# Redesigning a nanobody against a putative viral peptidase

The target is a putative peptidase from a viral metagenome, possibly just one domain of it.

Target sequence: MPTDYLSTVDMPLRLSMGRIRSQMQELGYGLLAYCGYRSPQEQARLYRRSRSYAEIVAKMAWYEQHGLSLLAQYLERVGPQAGQIGAHVTQAGPGESWHQYRQAVDAVPVVDSRLCWDYPAVTAAESDAWLMYQTLSGQEGLTWGGAWTVPDACHVQLSFAGSPLDRPYPSAAIAERQIVECAARYGWDD

Starting nanobody, numbered sequentially along the chain: QVQLVESGGGLVQAGASLRLSCAASGSTFDFIIIGMGWYRQAPGKQRELVAAIKAGGSTINYADSVKGRFTISRDRAKNMVYLQMNSLKPEDTAVYYCNFLIQRYRGTGDSWGQGTQVTVSS

This is the structural model for those sequences.
């Protein structure tokens, strides 16, 4: 069953993605959004993949040093006290992804009914589709992850490059409030 | 349900090459595959990473023991992943498993193949 990931993000981003998709369609390209909102629990599960337990403990200690003990608890609770296998798919721990704040989308261009997962692209048409995604995202004022030091070409977000934890929140309590609200909304373990 | 089928395993001499393939069945509209990889398990040992690639092509991870000898790649449909294994050593003997990380509405989940045996004799 198709999933409407754009319904899970904040209105300005949803509208921008709709305009980008419509403009790409006028050029004969699709754009498939495959991730919008991501819970702190799911972010933690993804973070743990292909990391040793020592790396996980170091991240938990960093959270605790910064007054973010609930984020450390999310990271601990979602897996064993051991290293975990699986593809390395994210640099961001819980609370560090704009997906948690409904301000990011992952999407991939579609050319000739095929997903264009390669970046840099292999064909001219695929290169044009990626260029349009990048260009139109910029015209909407979005940050495109493909220009980052560790590129994430599928990712766009509403606001600053970098972690949501780096913006001027009044306190760690606001970041942890978002964790509590996300947990309650998605049935975090009672 | 995504079903994964590995192929390309076998018995070879040290120094030889093998190419493993893994295919996922299912419609692209039903399954969004965001990560792909190869893992291996020797008798009496834990399953370990060999090589993994994130969708979008920007991040590839190799175990230190295979760097420079093994290459992970995928086809344009993103439903196929390959492992080119060169300069095989007896220590590479294991069952090799394909893994796909699937994005679903409420989170992600792993799908695993049944494995293909690779045996490297000295």
């Amino acid at each position: 069953m198709p999933t409407d990931y754009l319904s899970t993000v904040d209105m300005p981003l949803r509208l921008s993605m709709g305009r980008i998709r419509s403009q790409m369609q006028e050029l004969g390209y699709g754009l498939l959004a495959y991730c919008g909102y991501r819970s702190p629990q799911e972010q933690a599960r993804l973070y743990r993949r292909s990391r040793s337990y020592a790396e996980i403990v170091a991240k938990m200690a960093w959270y605790e040093q910064h007054g973010l003990s609930l984020l450390a608890q999310y990271l601990e609770r979602v897996g064993p006290q051991a290293g975990q296998i699986g593809a390395h798919v994210t640099q961001a721990g819980p609370g560090e992804s704009w997906h948690q704040y409904r301000q990011a989308v992952d999407a991939v261009p579609v050319v000739d009914s095929r997903l264009c997962w390669d970046y840099p692209a292999v064909t001219a048409a695929e290169s044009d589709a990626w260029l349009m995604y990048q260009t139109l995202s910029g015209q909407e004022g979005l940050t495109w992850g493909g220009a980052w030091t560790v590129p994430d070409a599928c990712h766009v977000q509403l606001s600053f490059a970098g972690s949501p934890l780096d913006r001027p929140y009044p306190s760690a309590a606001i970041a942890e409030r978002q964790i509590v609200e996300c947990a309650a909304r998605y049935g975090w373990d009672d | 349900q995504v079903q994964l089928v590995e192929s390309g395993g076998g018995l070879v001499q040290a120094g030889a090459s093998l190419r493993l393939s893994c295919a996922a069945s299912g419609s692209t509209f039903d399954f969004i595959i965001i990560g792909m990889g190869w893992y291996r398990q020797a008798p009496g040992k834990q399953r370990e990473l060999v090589a993994a690639i994130k969708a979008g092509g920007s991040t590839i991870n190799y175990a230190d023991s295979v760097k420079g000898r093994f290459t992970i790649s995928r086809d344009r449909a993103k439903n196929m992943v390959y492992l080119q294994m060169n300069s095989l050593k007896p220590e590479d003997t294991a069952v090799y498993y394909c893994n796909f990380l699937i994005q679903r509405y409420r989170g992600t989940g792993d799908s695993w193949g049944q494995g293909t045996q690779v045996t490297v004799s000295s």

Nothing here has been tested at the bench: every structure and every effect on binding is a model's prediction.

1. What happens to binding when the nanobody carries Y105D? Result: it probably stays level. The CDR3 tyrosine packs against the target's T3, and the aspartate hydrogen-bonds to that threonine instead. A polar contact seems to be a fair trade for the ring, and the starting design remains the running best.

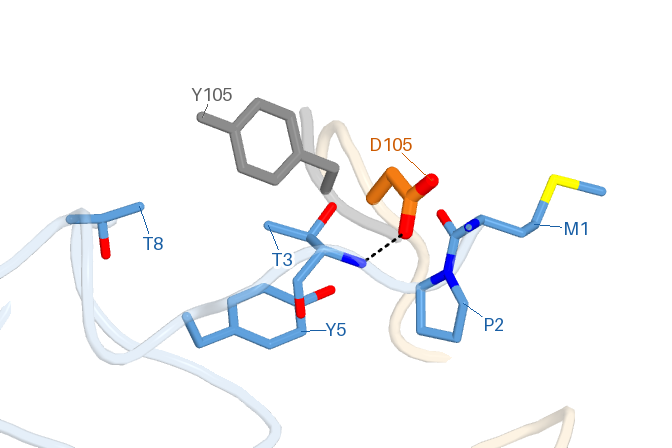
Y105D beside target T3, Y5 and T8, with the old side chain gray, the new one orange and target residues blue. The close-ups each come from a single predicted structure, whose polar contacts are dashed; the text counts only contacts that most of the models share.

2. True or false: relative to the running best, R104V would favor binding. Result: false; predicted binding is about the same. This CDR3 residue hydrogen-bonds to the target's Y5 through its backbone, which valine does just as arginine did. The long, charged side chain appears dispensable, but the replacement is not kept.

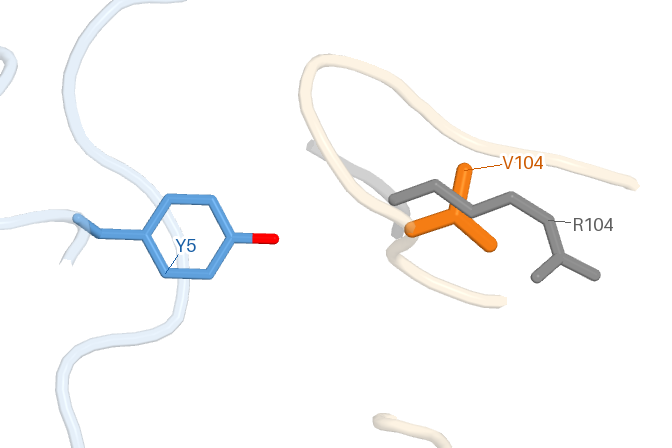
R104V next to target Y5.

3. How does the mutant with G35D and G107A compare with the running best? Result: it probably underperforms. G35 in CDR1 only grazes the target's A87, and G107 in CDR3 only grazes its E42. With both replaced, the model finds no reliable binding pose. Glycine can matter for tight spaces or unusual backbone bends, but either replacement could be responsible.

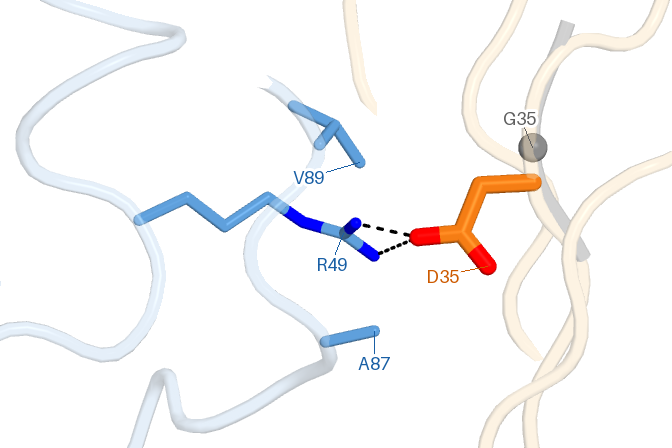
G35D with target R49, A87 and V89.

4. Is the mutant with S58R and D110Y worse at binding than the running best? Result: yes, it is predicted to be far worse. S58 in CDR2 lies at the fringe of the target's P151, while D110 in CDR3 forms a salt bridge with its R49. The mutant cannot be placed with confidence. Tyrosine lacks the charge for that bridge, a plausible cause, though the bulky new arginine may also contribute.

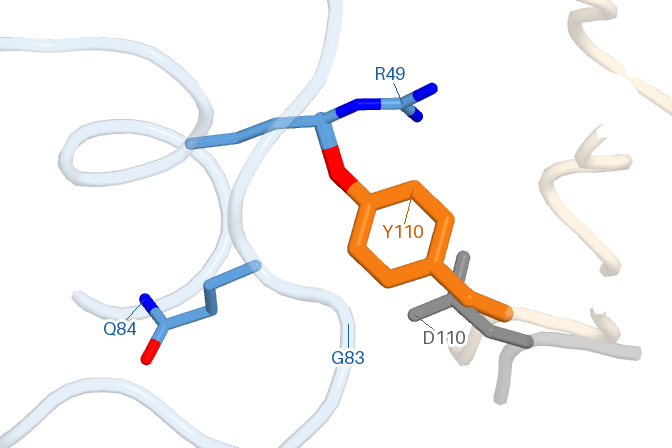
D110Y with target R49, G83 and Q84.

5. What do D30G and S58T together do to binding? Result: it probably deteriorates. D30 in CDR1 just brushes the target's M1, and S58 in CDR2 is similarly marginal at its P151. The mutant has no dependable pose, and such faint original contacts do not explain why.

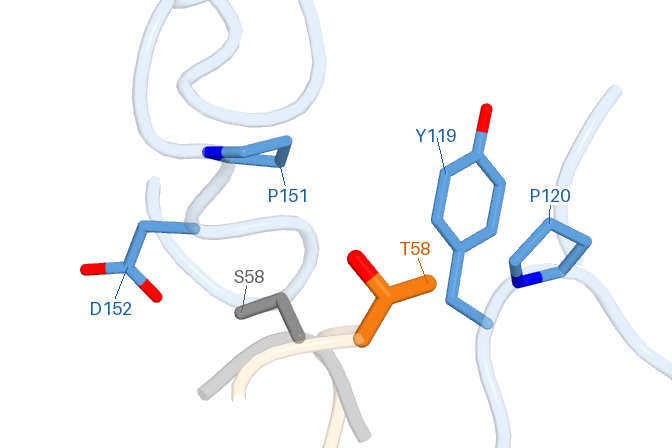
S58T with target Y119, P120, P151 and D152.

6. True or false: I34M would favor binding over the running best. Result: false; it is predicted to disfavor binding strongly. The nanobody's I34, in CDR1, packs against the target's Y34, and with methionine there the modelled pose becomes uncertain. Both side chains are hydrophobic, so shape may be what counts: isoleucine is compact and branched, methionine long and flexible.

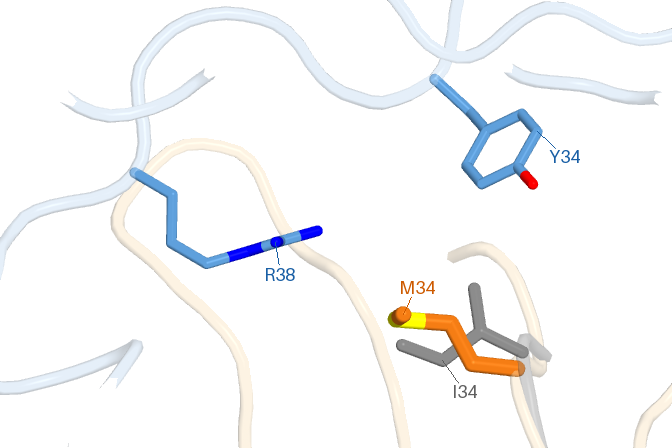
I34M with target Y34 and R38.

7. How do T59S and G107V affect this binder compared with the running best? Result: the mutant probably underperforms by a wide margin. T59 in CDR2 makes only glancing contact with the target's V150, as G107 in CDR3 does with its E42. No convincing pose emerges. As in mutant 3, position 107 gains a side chain, hinting that it needs glycine, but neither mutant changes it alone.

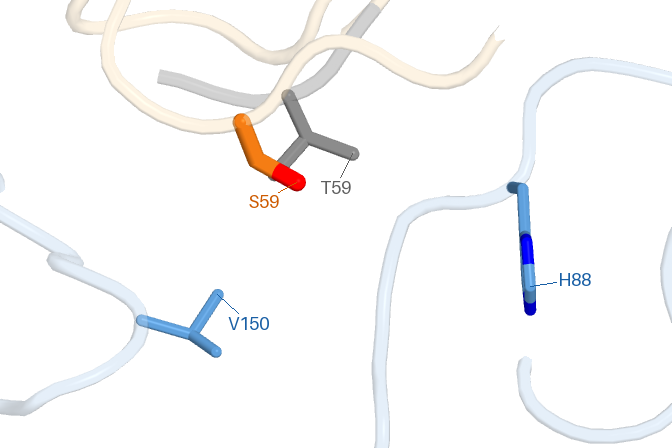
T59S with target H88 and V150.

8. Does the mutant with G56F and L101W bind worse than the running best? Result: yes, far worse, according to the model. G56 in CDR2 shares a backbone hydrogen bond with the target's W117, and L101 in CDR3 rests against its R49 and V89. The mutant's position on the target is unresolved. Two large rings may be too much for an already close fit, although one could be enough.

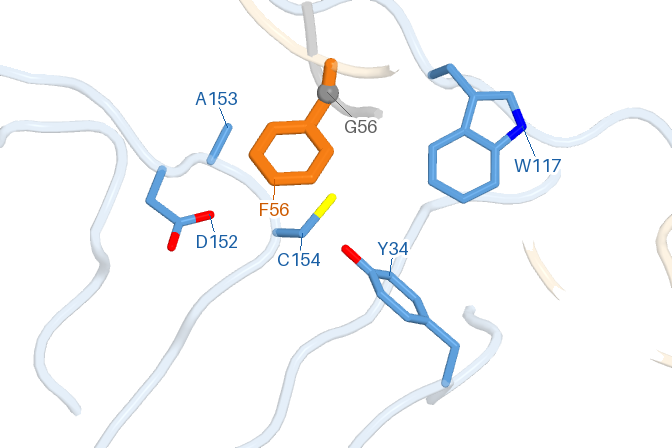
G56F with target Y34, W117, D152 and C154.

9. What happens to binding with N61G and D110N? Result: it probably deteriorates sharply. N61 in CDR2 packs against the target's H88, and D110 in CDR3 pairs with its R49. The model cannot settle on a pose. Asparagine keeps aspartate's shape without its charge, which, alongside mutant 4, suggests that the salt bridge matters. Losing the side chain at 61 could also hurt.

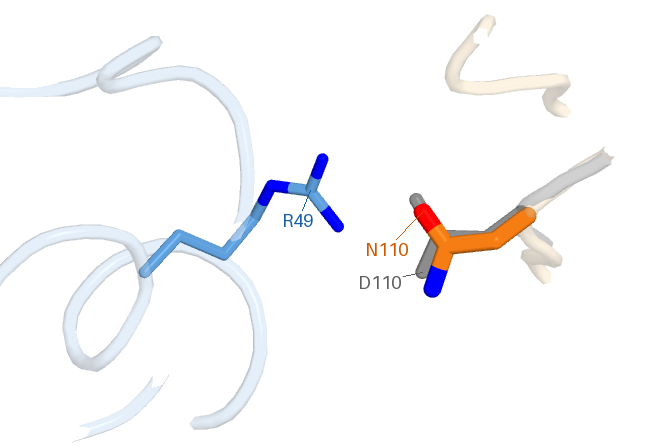
D110N near target R49, with the mutant laid onto the earlier design's pose.

10. True or false: S58A with Y105H would favor binding relative to the running best. Result: false; predicted binding is essentially unchanged. Position 58 in CDR2 trades a faint contact with the target's P151 for one with its Y119. In CDR3, histidine keeps tyrosine's packing against target T3 and adds a hydrogen bond to it. As in mutant 1, bonding to T3 brings no evident gain, and the starting design stays.

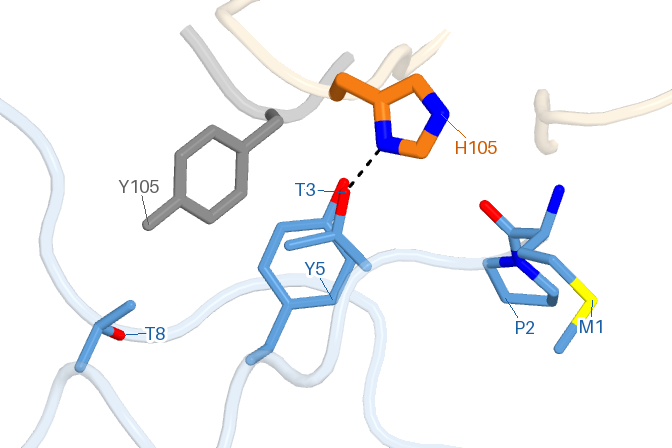
Y105H with target T3, Y5 and T8.

11. How does the mutant with G56P and Y105F measure up to the running best? Result: it probably outperforms it. In CDR2, proline gives up glycine's backbone hydrogen bond to the target's W117 and packs against W117 and C154. The nanobody's G57 takes over that bond and its S58 gains one to target D118, while its K54 loses one to the backbone of target V89. In CDR3, where tyrosine leaned on target T3, phenylalanine packs against D4, Y5 and T8 and makes a backbone hydrogen bond to Y5. Proline may stiffen its loop, and a ring without a hydroxyl may sit more snugly, but the credit cannot be divided. Both replacements enter the running best.

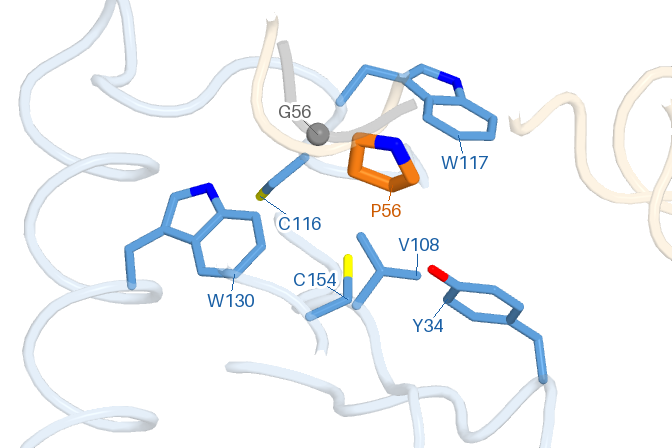
G56P with target Y34, V108, W117 and C154.

12. Is the mutant with L101E and G107L a worse binder than the running best? Result: yes, it is expected to be much worse. Within CDR3, L101 packs against the target's R49 and V89, and G107 skims its E42. Glutamate might seem a natural partner for R49, yet no trustworthy pose results. The loss of leucine's hydrophobic surface, crowding at 107, or both could be to blame.

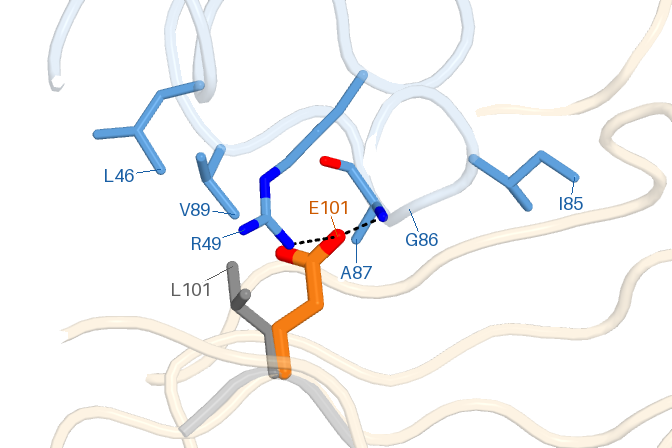
L101E with target L46, R49, A87 and V89.

13. What happens to binding when the nanobody carries I32V and K54I? Result: it probably improves. In CDR1, the smaller valine keeps isoleucine's contact with the target's Y34 but drops the one with W117. In CDR2, position 54 exchanges a salt bridge with target D152 for packing against A87 and V89. Those small nonpolar residues plausibly suit isoleucine better than lysine, though I32V may share the credit. Both replacements are carried forward.

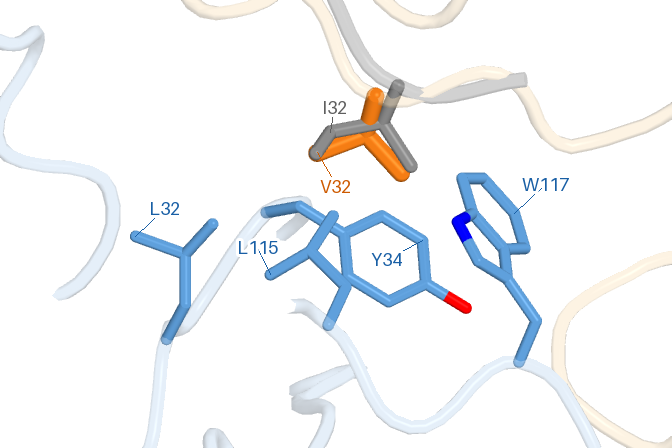
I32V with target L32, Y34, L115 and W117.

14. True or false: I34L with G57D would favor binding over the running best. Result: false; the pair is predicted to disfavor it heavily. Leucine in CDR1 still packs against the target's Y34. In CDR2, aspartate loses glycine's backbone hydrogen bond to target W117, instead touching P151 and bonding to the backbone of A153. It also sits near the target's D152, where like charges may repel. The nanobody's P56 and R47 gain contacts and its Q103 loses target C35. Repulsion is a reasonable suspect, but leucine's altered shape is not ruled out.

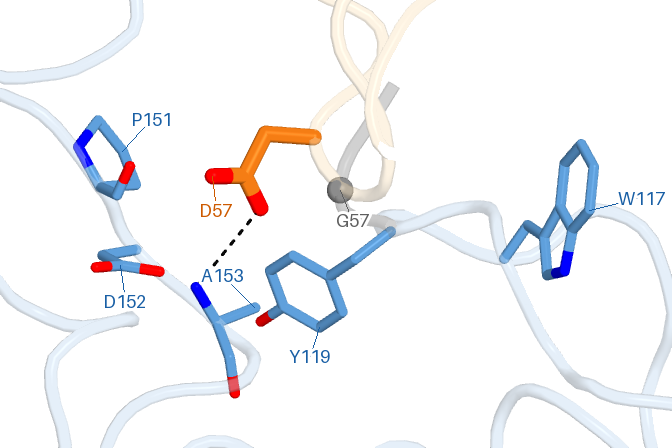
G57D with target W117, P151, D152 and A153.

15. How do I34V and P56T affect this binder relative to the running best? Result: the mutant probably falls far short. Valine keeps the CDR1 contact with the target's Y34. In CDR2, proline packs against target Y34, V108, W117 and C154, whereas threonine retains only W117. The nanobody's G57 and S58 also lose their hydrogen bonds to target W117 and D118, and new ones from its Y39 and T108 apparently fail to compensate. Proline may be holding the loop in shape, although the shorter side chain at 34 could cost something too.

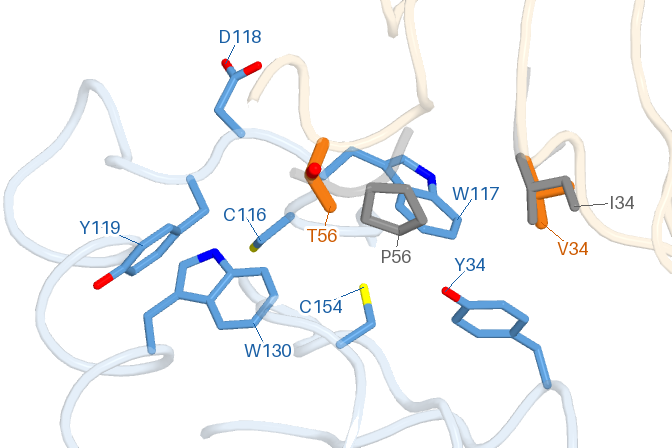
P56T and I34V with target Y34, W117, D118 and C154.

16. Is the mutant with A52E and N61F worse at binding than the running best? Result: yes, it is predicted to be worse. In the running best, these CDR2 residues only graze the target's A87 and H88, respectively. Both new side chains pack against A87, and glutamate adds a salt bridge with target R49. These contacts look favorable and do not explain the decline.

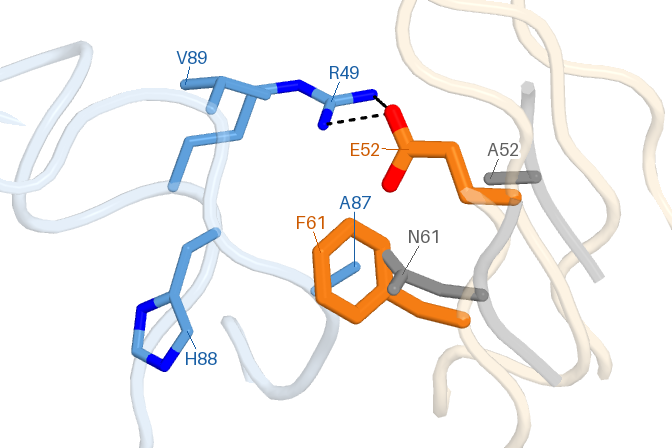
A52E and N61F with target R49, A87, H88 and V89.

17. What does A55M do to binding? Result: it probably improves greatly. Alanine at this CDR2 position already packs against the target's W117, and methionine does too. Meanwhile the nanobody's P56 and Q103 lose their contacts with target C154 and C35, respectively. The contacts alone do not explain so large a gain, but a longer, flexible, sulfur-containing side chain may cover the tryptophan ring better. The replacement is kept.

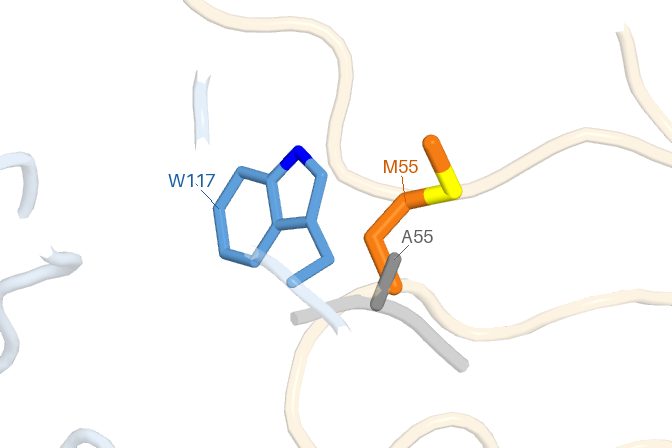
A55M against target W117.

Mutant 17 is the best design overall. It carries I32V, K54I, A55M, G56P and Y105F, has a confidently modelled interface, and is predicted to bind far better than the starting nanobody.

Final sequence: QVQLVESGGGLVQAGASLRLSCAASGSTFDFVIIGMGWYRQAPGKQRELVAAIIMPGSTINYADSVKGRFTISRDRAKNMVYLQMNSLKPEDTAVYYCNFLIQRFRGTGDSWGQGTQVTVSS

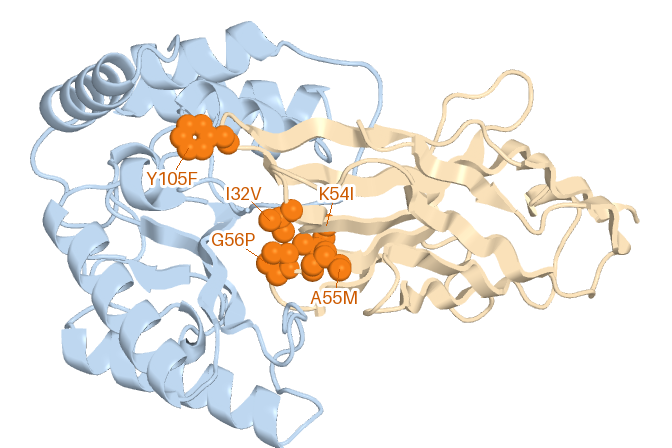
The final complex, with the target pale blue, the nanobody pale orange and side chains that differ from the start as orange spheres.

So what does this target want from a binder? The predictions favor nonpolar side chains around its Y34 and W117: the nanobody's V32, I34, M55 and P56, with V32 reaching both rings in the final model. Methionine at 55 is the one gain traced to a single replacement. Nearby, the nanobody's I54 covers target A87 and V89, its S58 hydrogen-bonds to W117 and D118, and its framework R76 forms salt bridges with D118 and E126.

In CDR3, the predictions favor leucine at 101 and aspartate at 110, both against the target's R49, while T108 hydrogen-bonds to its E42 and R45. Position 104 works through its backbone. Position 105 tolerates polar residues, though the best design uses phenylalanine against target T3, Y5, T8 and W188.

The clearest thing to avoid is methionine at nanobody position 34. On evidence from paired replacements only, the predictions also discourage leucine or valine there, any side chain at 107, losing the charge at 110, phenylalanine or threonine at 56, and an acid at 57 beside the target's D152.